# Redesigning a minibinder for a sigma-70 region 4 protein

The target is an RNA polymerase sigma-70 region 4 domain-containing protein from Lachnospiraceae.

Target sequence: MGEQSFDVTKSLSAKQYLEQLEIIDVKIRQMEEELESLRSNVCSVGSVEYGREKVQTSRSNDPLGHAVTKYVALHDEIREGMNRFADIKHQVVKEIQSLNNVNHIQVLFKVYVQYKSLKAASNEMGMSYQYVRKIHQSALDAFKSMHPDMRYLT

Starting binder: DADEIFRELVALERLFRAVSREILEAVSSASSGSSATIARIRSLIRILERLRRRYKRLLRRYLRSRRQ

A model of the two together, with the target as the first chain:
Amino acid sequence: MGEQSFDVTKSLSAKQYLEQLEIIDVKIRQMEEELESLRSNVCSVGSVEYGREKVQTSRSNDPLGHAVTKYVALHDEIREGMNRFADIKHQVVKEIQSLNNVNHIQVLFKVYVQYKSLKAASNEMGMSYQYVRKIHQSALDAFKSMHPDMRYLT
Amino acid sequence: DADEIFRELVALERLFRAVSREILEAVSSASSGSSATIARIRSLIRILERLRRRYKRLLRRYLRSRRQ
Repeated sequence: MGEQSFDVTKSLSAKQYLEQLEIIDVKIRQMEEELESLRSNVCSVGSVEYGREKVQTSRSNDPLGHAVTKYVALHDEIREGMNRFADIKHQVVKEIQSLNNVNHIQVLFKVYVQYKSLKAASNEMGMSYQYVRKIHQSALDAFKSMHPDMRYLT
Repeated sequence: DADEIFRELVALERLFRAVSREILEAVSSASSGSSATIARIRSLIRILERLRRRYKRLLRRYLRSRRQ
């Protein structure tokens, strides 16, 4: 009988999977910075340029309308993104908490949910950096074993 | 508790939609260039920003409450 090897190359490593949280969070924060820029633009356009634009043109050059529409659209996109991220984070935290070893749970939560370095995590756990490096690797192995079908969260 | 926080999140989602609709209607109106309409749009955007900050805080609290 032909043995069909399980194609593990389609699933992520535990590290790749868990690192997605910070990437998503950074993207949302960058969108929030963009939103503040658009908010400032709306306030600026409405006080000066809109008054002049109304006298000169009506529809094809509506800079306030364009700025406001972009603002509302991005605001809505950020809200949807924050909502999805909350669900994703909840799922990943539950997956970490399903592990059987308290040290595994602690190190994965500190590094991947709290975005701490292994050095910072080791200090908080009261353990040597080298020992926490070993705990971290065994935690990733345990996570992969418990959750073998890890895929992109987005 | 988690149920109360969730109900508040749902209420905020409804407010987002209502305020956003008012902003877009004001911009589309024939009187959109008036100083009164511009001031109203700015005030509504200020409200949206306050609601977004509150939504963000509530989401963090909700996630903490769901860990139990």

All structures and binding effects here are computed predictions, not measurements.

## 1. Positions 16, 27 and 38

Problem: What happens when the binder's phenylalanine 16 goes to isoleucine, valine 27 to alanine and isoleucine 38 to glutamate?

Solution: Binding is predicted to weaken sharply, with no reliable pose. In the baseline, the best design so far, Phe16 rests on the target's His75 and Arg79, Val27 on its Gly65 and Val68, and Ile38 on its Gly46 and Leu64. Each mutation removes nonpolar surface, so any could contribute.

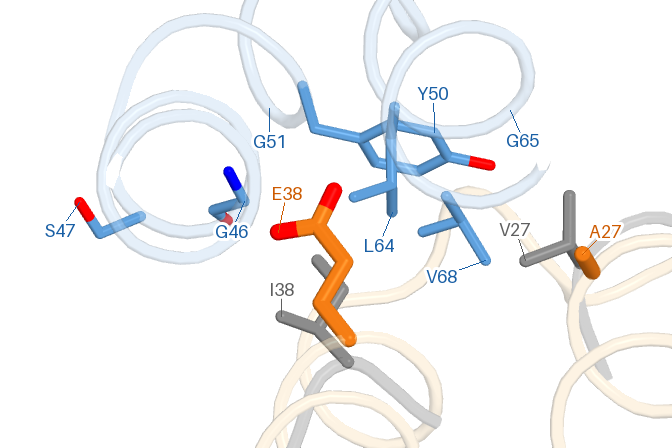
Valine 27 to alanine and isoleucine 38 to glutamate, overlaid on the baseline pose, with old side chains gray, new ones orange and target residues, including Gly46, Leu64 and Val68, blue. The close-ups each come from a single predicted structure, whose polar contacts are dashed; some don't hold up in repeat predictions, and the text doesn't count them.

## 2. Positions 27, 45 and 49

Problem: How does the binder fare with valine 27 to alanine, isoleucine 45 to leucine and glutamate 49 to aspartate?

Solution: Expected affinity barely changes, and the baseline stays. Ala27 still touches the target's Val68, and Leu45 keeps isoleucine's contacts with its Arg39, Val42 and Tyr71. The shorter Asp49 loses a hydrogen bond to that tyrosine, while new packing from the binder's Ile23 and Leu48 may compensate.

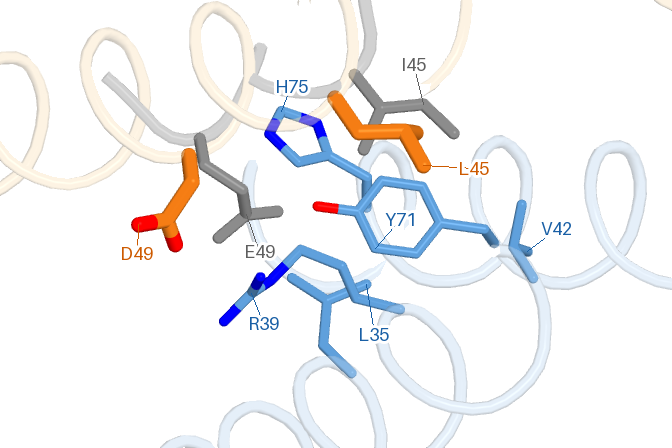
Isoleucine 45 to leucine and glutamate 49 to aspartate, near the target's Arg39, Val42 and Tyr71.

## 3. Positions 38, 49 and 66

Problem: What follows from isoleucine 38 to glutamate, glutamate 49 to aspartate and arginine 66 to leucine?

Solution: By the model, this design is about as likely to bind, and the baseline stands. Leu66 gives up a salt bridge to the target's Asp87, but Asp49 gains one with its Arg39 and hydrogen-bonds to its Tyr71 and His75. Glu38 still touches the target's Leu64. With Ala27 and Glu38 tolerated separately, suspicion in design 1 falls on losing Phe16, or on the combination.

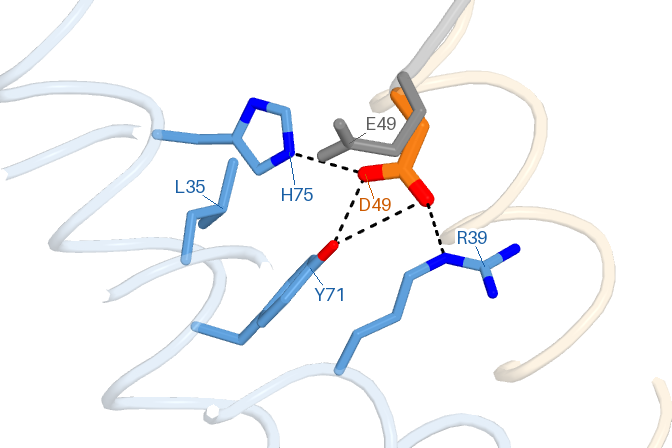
Glutamate 49 to aspartate, beside the target's Arg39, Tyr71 and His75.

## 4. Positions 38, 52 and 66

Problem: What comes of isoleucine 38 to histidine, arginine 52 to glutamine and arginine 66 to histidine?

Solution: Affinity is expected to fall steeply. The binder shifts, and although His38 hydrogen-bonds to the target's Glu49, both arginines' salt bridges disappear. Design 3 managed without Arg66, so the likelier cost is neutral Gln52 losing the target's Glu32 and Leu35.

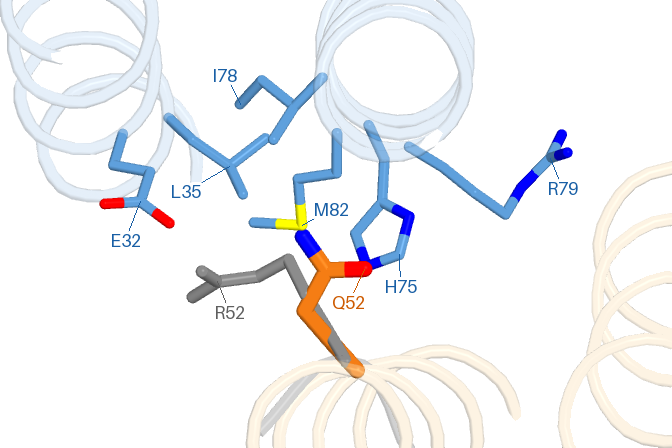
Arginine 52 to glutamine, near the target's Glu32, Leu35 and His75.

## 5. Positions 48, 52 and 66

Problem: What about leucine 48 to alanine, arginine 52 to lysine and arginine 66 to alanine?

Solution: The model finds this design far less likely to bind and cannot place it confidently. Leu48 and Arg52 both lean on the target's His75 in the baseline. Lysine preserves the charge, but it lacks arginine's flat tip, and alanine offers little to pack with.

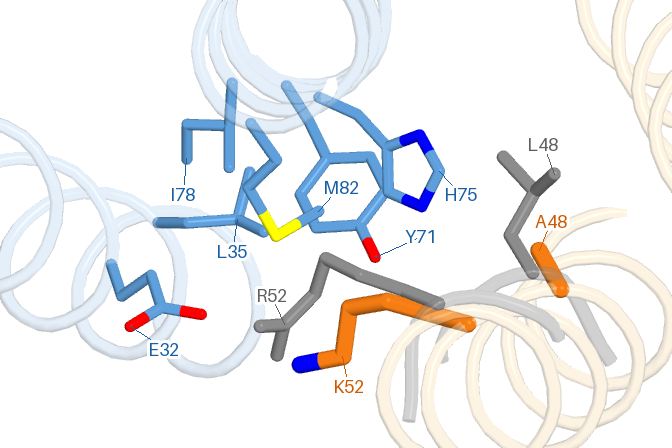
Leucine 48 to alanine and arginine 52 to lysine, overlaid on the baseline pose near the target's Glu32 and His75.

## 6. Positions 24, 45 and 55

Problem: How do leucine 24 to glycine, isoleucine 45 to leucine and tyrosine 55 to phenylalanine affect binding?

Solution: They are predicted to weaken it greatly, leaving the pose uncertain. Leu45 was tolerated earlier, and Phe55 retains the ring that lay against the target's Arg79. Gly24 is the stronger suspect, since it removes the side chain covering the target's Val72 and tends to destabilize helices.

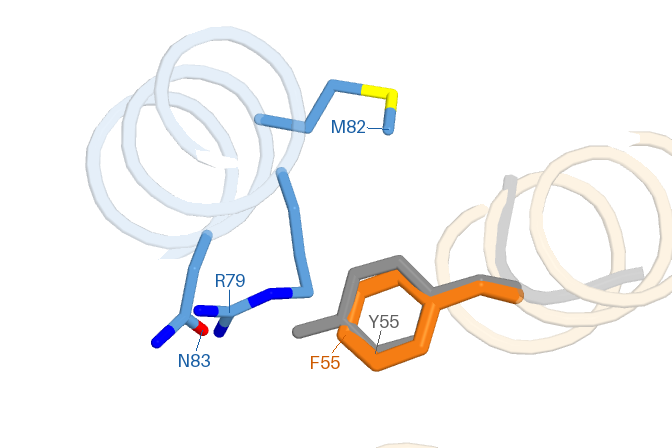
Tyrosine 55 to phenylalanine, overlaid on the baseline pose beside the target's Arg79 and Asn83.

## 7. Positions 55, 59 and 67

Problem: Where do tyrosine 55 to leucine, leucine 59 to phenylalanine and arginine 67 to glutamine lead?

Solution: A large drop in affinity is expected, and no dependable pose emerges. The original residues meet the target's Arg79, Met82 and the Val93/Phe109 patch, respectively. Losing one ring and adding another a turn away may spoil the fit along the second helix.

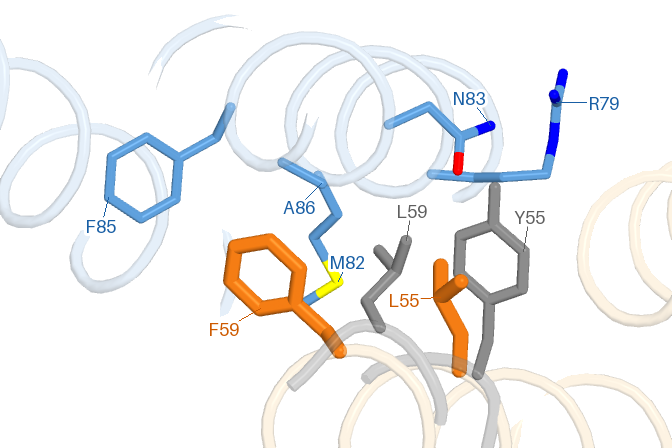
Tyrosine 55 to leucine and leucine 59 to phenylalanine, near the target's Arg79, Met82 and Ala86.

## 8. Positions 24, 59 and 63

Problem: What is the effect of leucine 24 to glutamine, leucine 59 to isoleucine and leucine 63 to valine?

Solution: Predicted binding is much weaker, with no trustworthy placement. These leucines cover the target's Val72, Met82 and the Ala86/Lys89/His90 patch. Glutamine brings polarity to a greasy contact, while isoleucine and valine branch near the backbone and suit helices less well. Their separate effects are unresolved.

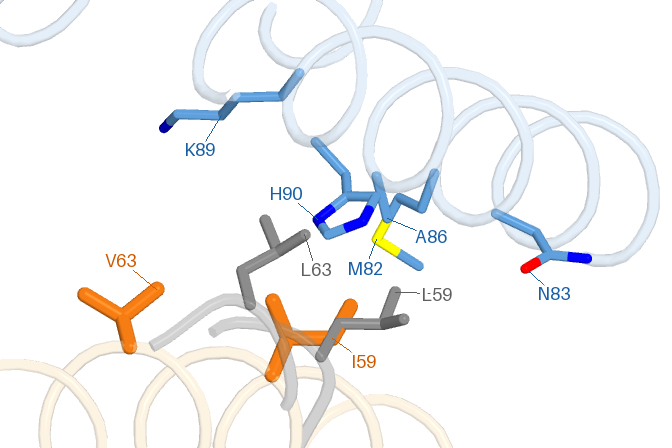
Leucine 59 to isoleucine and leucine 63 to valine, overlaid on the baseline pose near the target's Met82, Ala86 and His90.

## 9. Positions 24, 49 and 52

Problem: How does the design respond to leucine 24 to glutamine, glutamate 49 to tyrosine and arginine 52 to lysine?

Solution: It is much less likely to bind, by the model. Gln24 only grazes the target's Val72, and Tyr49 loses the hydrogen bond to its Tyr71 without finding a stable partner. Lys52 keeps arginine's contacts, including the bridge to the target's Glu32, which points toward the other two mutations.

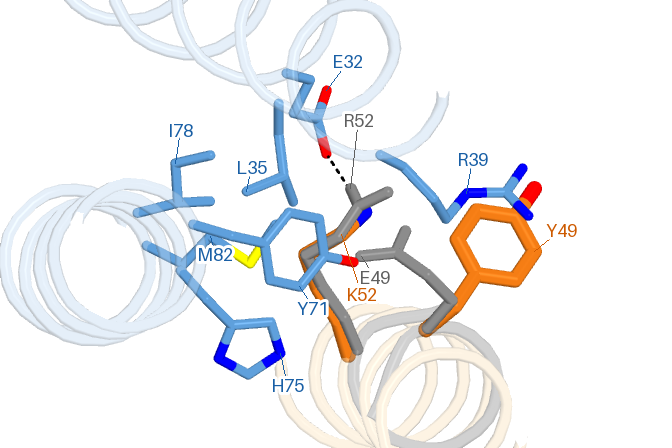
Glutamate 49 to tyrosine and arginine 52 to lysine, near the target's Glu32, Tyr71 and His75.

## 10. Positions 33, 48 and 67

Problem: What do glycine 33 to aspartate, leucine 48 to glutamine and arginine 67 to serine do?

Solution: They are expected to reduce affinity severely, and the pose becomes unreliable. Polar Gln48 may sit poorly on the target's His75, and Ser67 is probably too short for its Val93. Gly33 has no lasting target contact, though its flexibility could help the binder's loop turn.

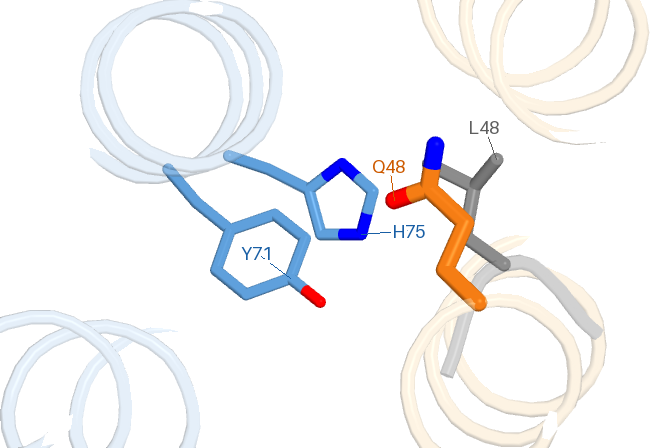
Leucine 48 to glutamine, beside the target's Tyr71 and His75.

## 11. Positions 33, 55 and 56

Problem: What happens with glycine 33 to aspartate, tyrosine 55 to serine and lysine 56 to histidine?

Solution: The model rates binding far less likely and settles on no convincing pose. Serine removes the ring resting on the target's Arg79, and mostly neutral histidine is unlikely to keep lysine's bridge to its Glu32. The loop mutation is again a possible contributor.

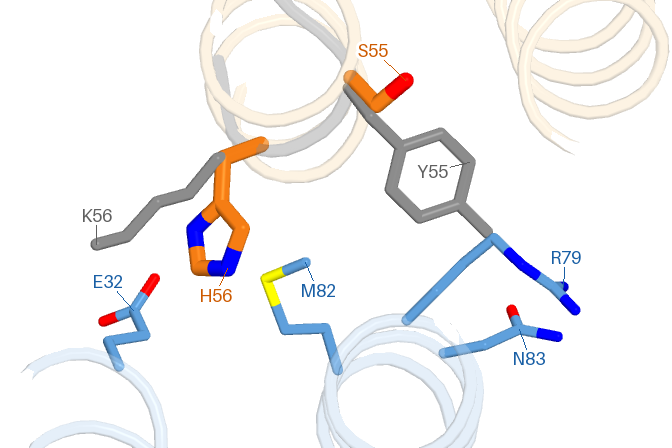
Tyrosine 55 to serine and lysine 56 to histidine, overlaid on the baseline pose near the target's Glu32, Arg79 and Met82.

## 12. Positions 52, 63 and 66

Problem: How do arginine 52 to isoleucine, leucine 63 to alanine and arginine 66 to methionine play out?

Solution: The prediction is far weaker binding, without a credible pose. Neither Ile52 nor Met66 can form the former salt bridges to the target's Glu32 and Asp87. Ala63 also offers less surface to its His90, so several losses may add up.

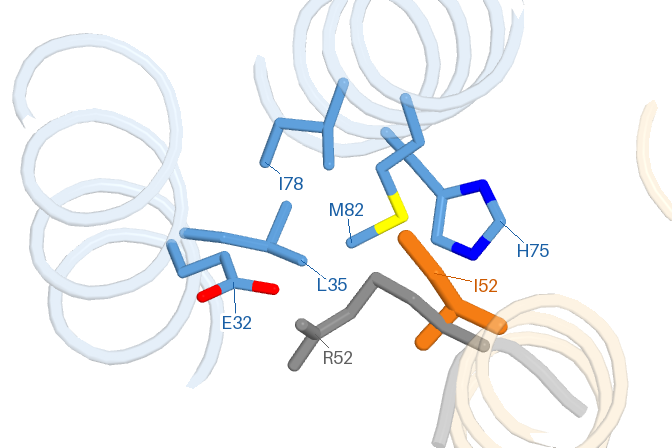
Arginine 52 to isoleucine, near the target's Glu32, Leu35 and His75.

## 13. Positions 23, 30 and 41

Problem: What results from isoleucine 23 to alanine, alanine 30 to serine and isoleucine 41 to methionine?

Solution: Expected affinity drops heavily, and the binder's placement is unclear. Ile23 packs against the target's Val72, but Ile41 only brushes the target and Ala30 makes no consistent contact. Such modest contacts hardly explain the result, and packing between the binder's own helices may be involved.

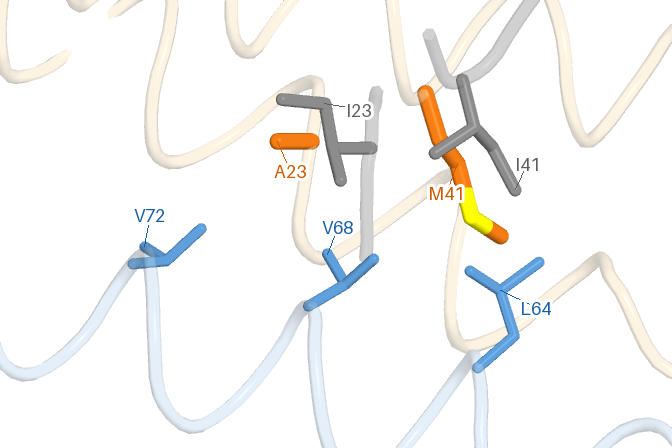
Isoleucine 23 to alanine and isoleucine 41 to methionine, near the target's Leu64, Val68 and Val72.

## 14. Positions 38, 56 and 67

Problem: What comes of isoleucine 38 to leucine, lysine 56 to glutamate and arginine 67 to leucine?

Solution: This design is predicted to strengthen binding and becomes the baseline. Leu38 trades the target's Leu64 for its Tyr50, and Leu67 lays nonpolar surface on its His90 and Val93. Glu56 bridges to the target's Arg29, despite sitting near the like-charged Glu32. The binder's Glu49 also gains a salt bridge to the target's Arg39, and Tyr55 a hydrogen bond to its Asn83. No single mutation can take the credit.

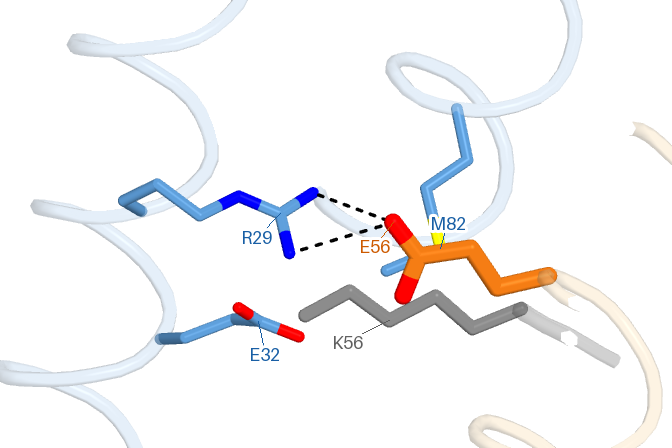
Lysine 56 to glutamate, near the target's Arg29, Glu32 and Met82.

## 15. Positions 30, 56 and 67

Problem: How does this baseline take alanine 30 to asparagine, glutamate 56 to glycine and leucine 67 to phenylalanine?

Solution: Affinity is expected to decline, so the mutations are dropped. Phe67 keeps leucine's partners, and Asn30 finds none. Gly56 loses the bridge to the target's Arg29 and most contact with its Met82, and the bonds just gained by Glu49 and Tyr55 vanish. A glycine loosening the helix is a plausible cause.

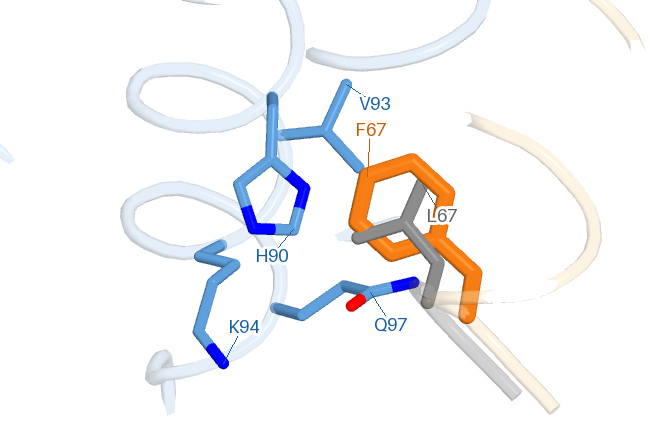
Leucine 67 to phenylalanine, beside the target's His90 and Val93.

## 16. Positions 42, 46 and 63

Problem: What follows from arginine 42 to glutamate, arginine 46 to serine and leucine 63 to valine?

Solution: The design is more likely to bind, by the model, and replaces the baseline. Glu42 still touches the target's Cys43 but loses arginine's hydrogen bonds, Ser46 skims its Arg39, and Val63 exchanges its Lys89 for Ala86. These contacts do not readily explain the gain, though less positive charge near the target's Arg39 may help. Val63 alone now seems an unlikely explanation for design 8.

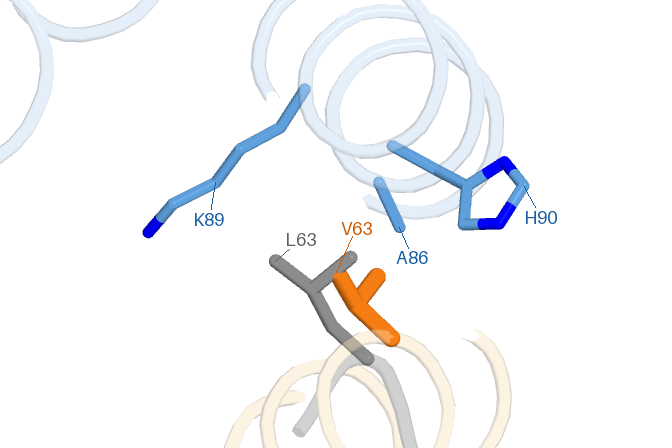
Leucine 63 to valine, near the target's Ala86, Lys89 and His90.

## 17. Positions 27, 49 and 52

Problem: What is the effect of valine 27 to serine, glutamate 49 to tryptophan and arginine 52 to tyrosine?

Solution: Binding is predicted to weaken substantially, and the baseline holds. Ser27 moves from the target's Leu64 and Gly65 to its Val68. Trp49 packs against the target's Leu35 and Arg39 but forfeits glutamate's salt bridge and hydrogen bond. Tyr52 hydrogen-bonds to the target's Glu32 yet loses its His75. Aromatic packing apparently cannot replace these charge pairs.

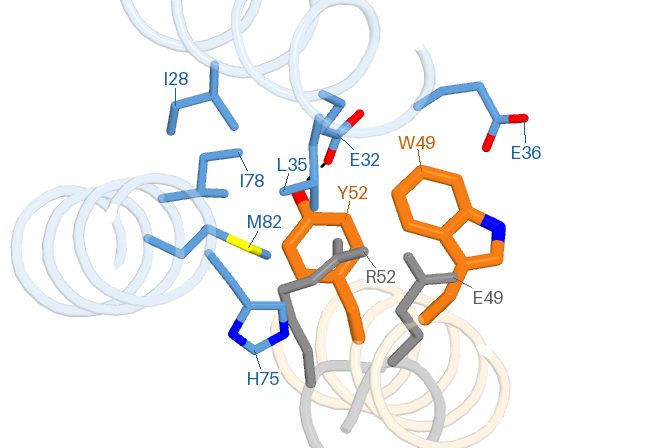
Glutamate 49 to tryptophan and arginine 52 to tyrosine, near the target's Glu32, Leu35 and His75.

## What the target wants

Design 16 is the overall best, with a confidently modelled interface and much stronger predicted binding than the start. It combines Leu38, Glu56 and Leu67 from design 14 with Glu42, Ser46 and Val63.

Final binder: DADEIFRELVALERLFRAVSREILEAVSSASSGSSATLARIESLISILERLRRRYERLLRRYVRSRLQ

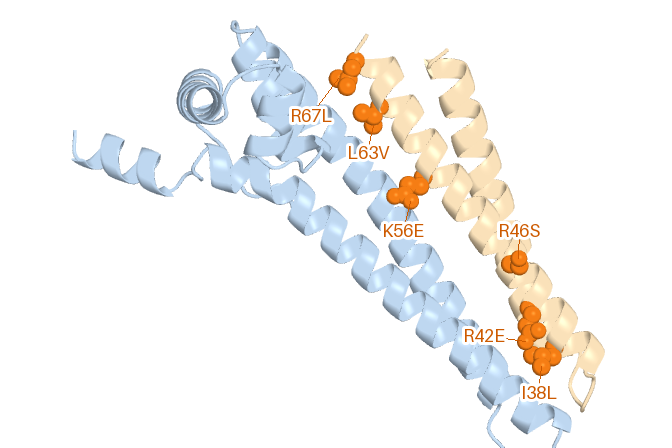
The final complex, with the target pale blue, the binder pale orange and side chains that differ from the start as orange spheres.

The binder's second helix carries most of the interface. There the predictions favor an acid at 49, facing the target's Arg39 and Tyr71, and arginine at 52, facing its Glu32 and His75. They also favor Leu48 against the target's His75, Tyr55 by its Arg79 and Asn83, and Leu59 on its Met82. Aliphatic side chains suit positions 38, 45, 63 and 67, while the arginines at 42, 46 and 66 appear replaceable.

On the first helix, the predictions favor keeping Phe16, Ile23 and Leu24. They disfavor aromatics at 49, neutral residues at 52, glycine at helical contacts, and small or polar replacements at 24 and 48. Because mutations always came in groups, each of these preferences remains an inference.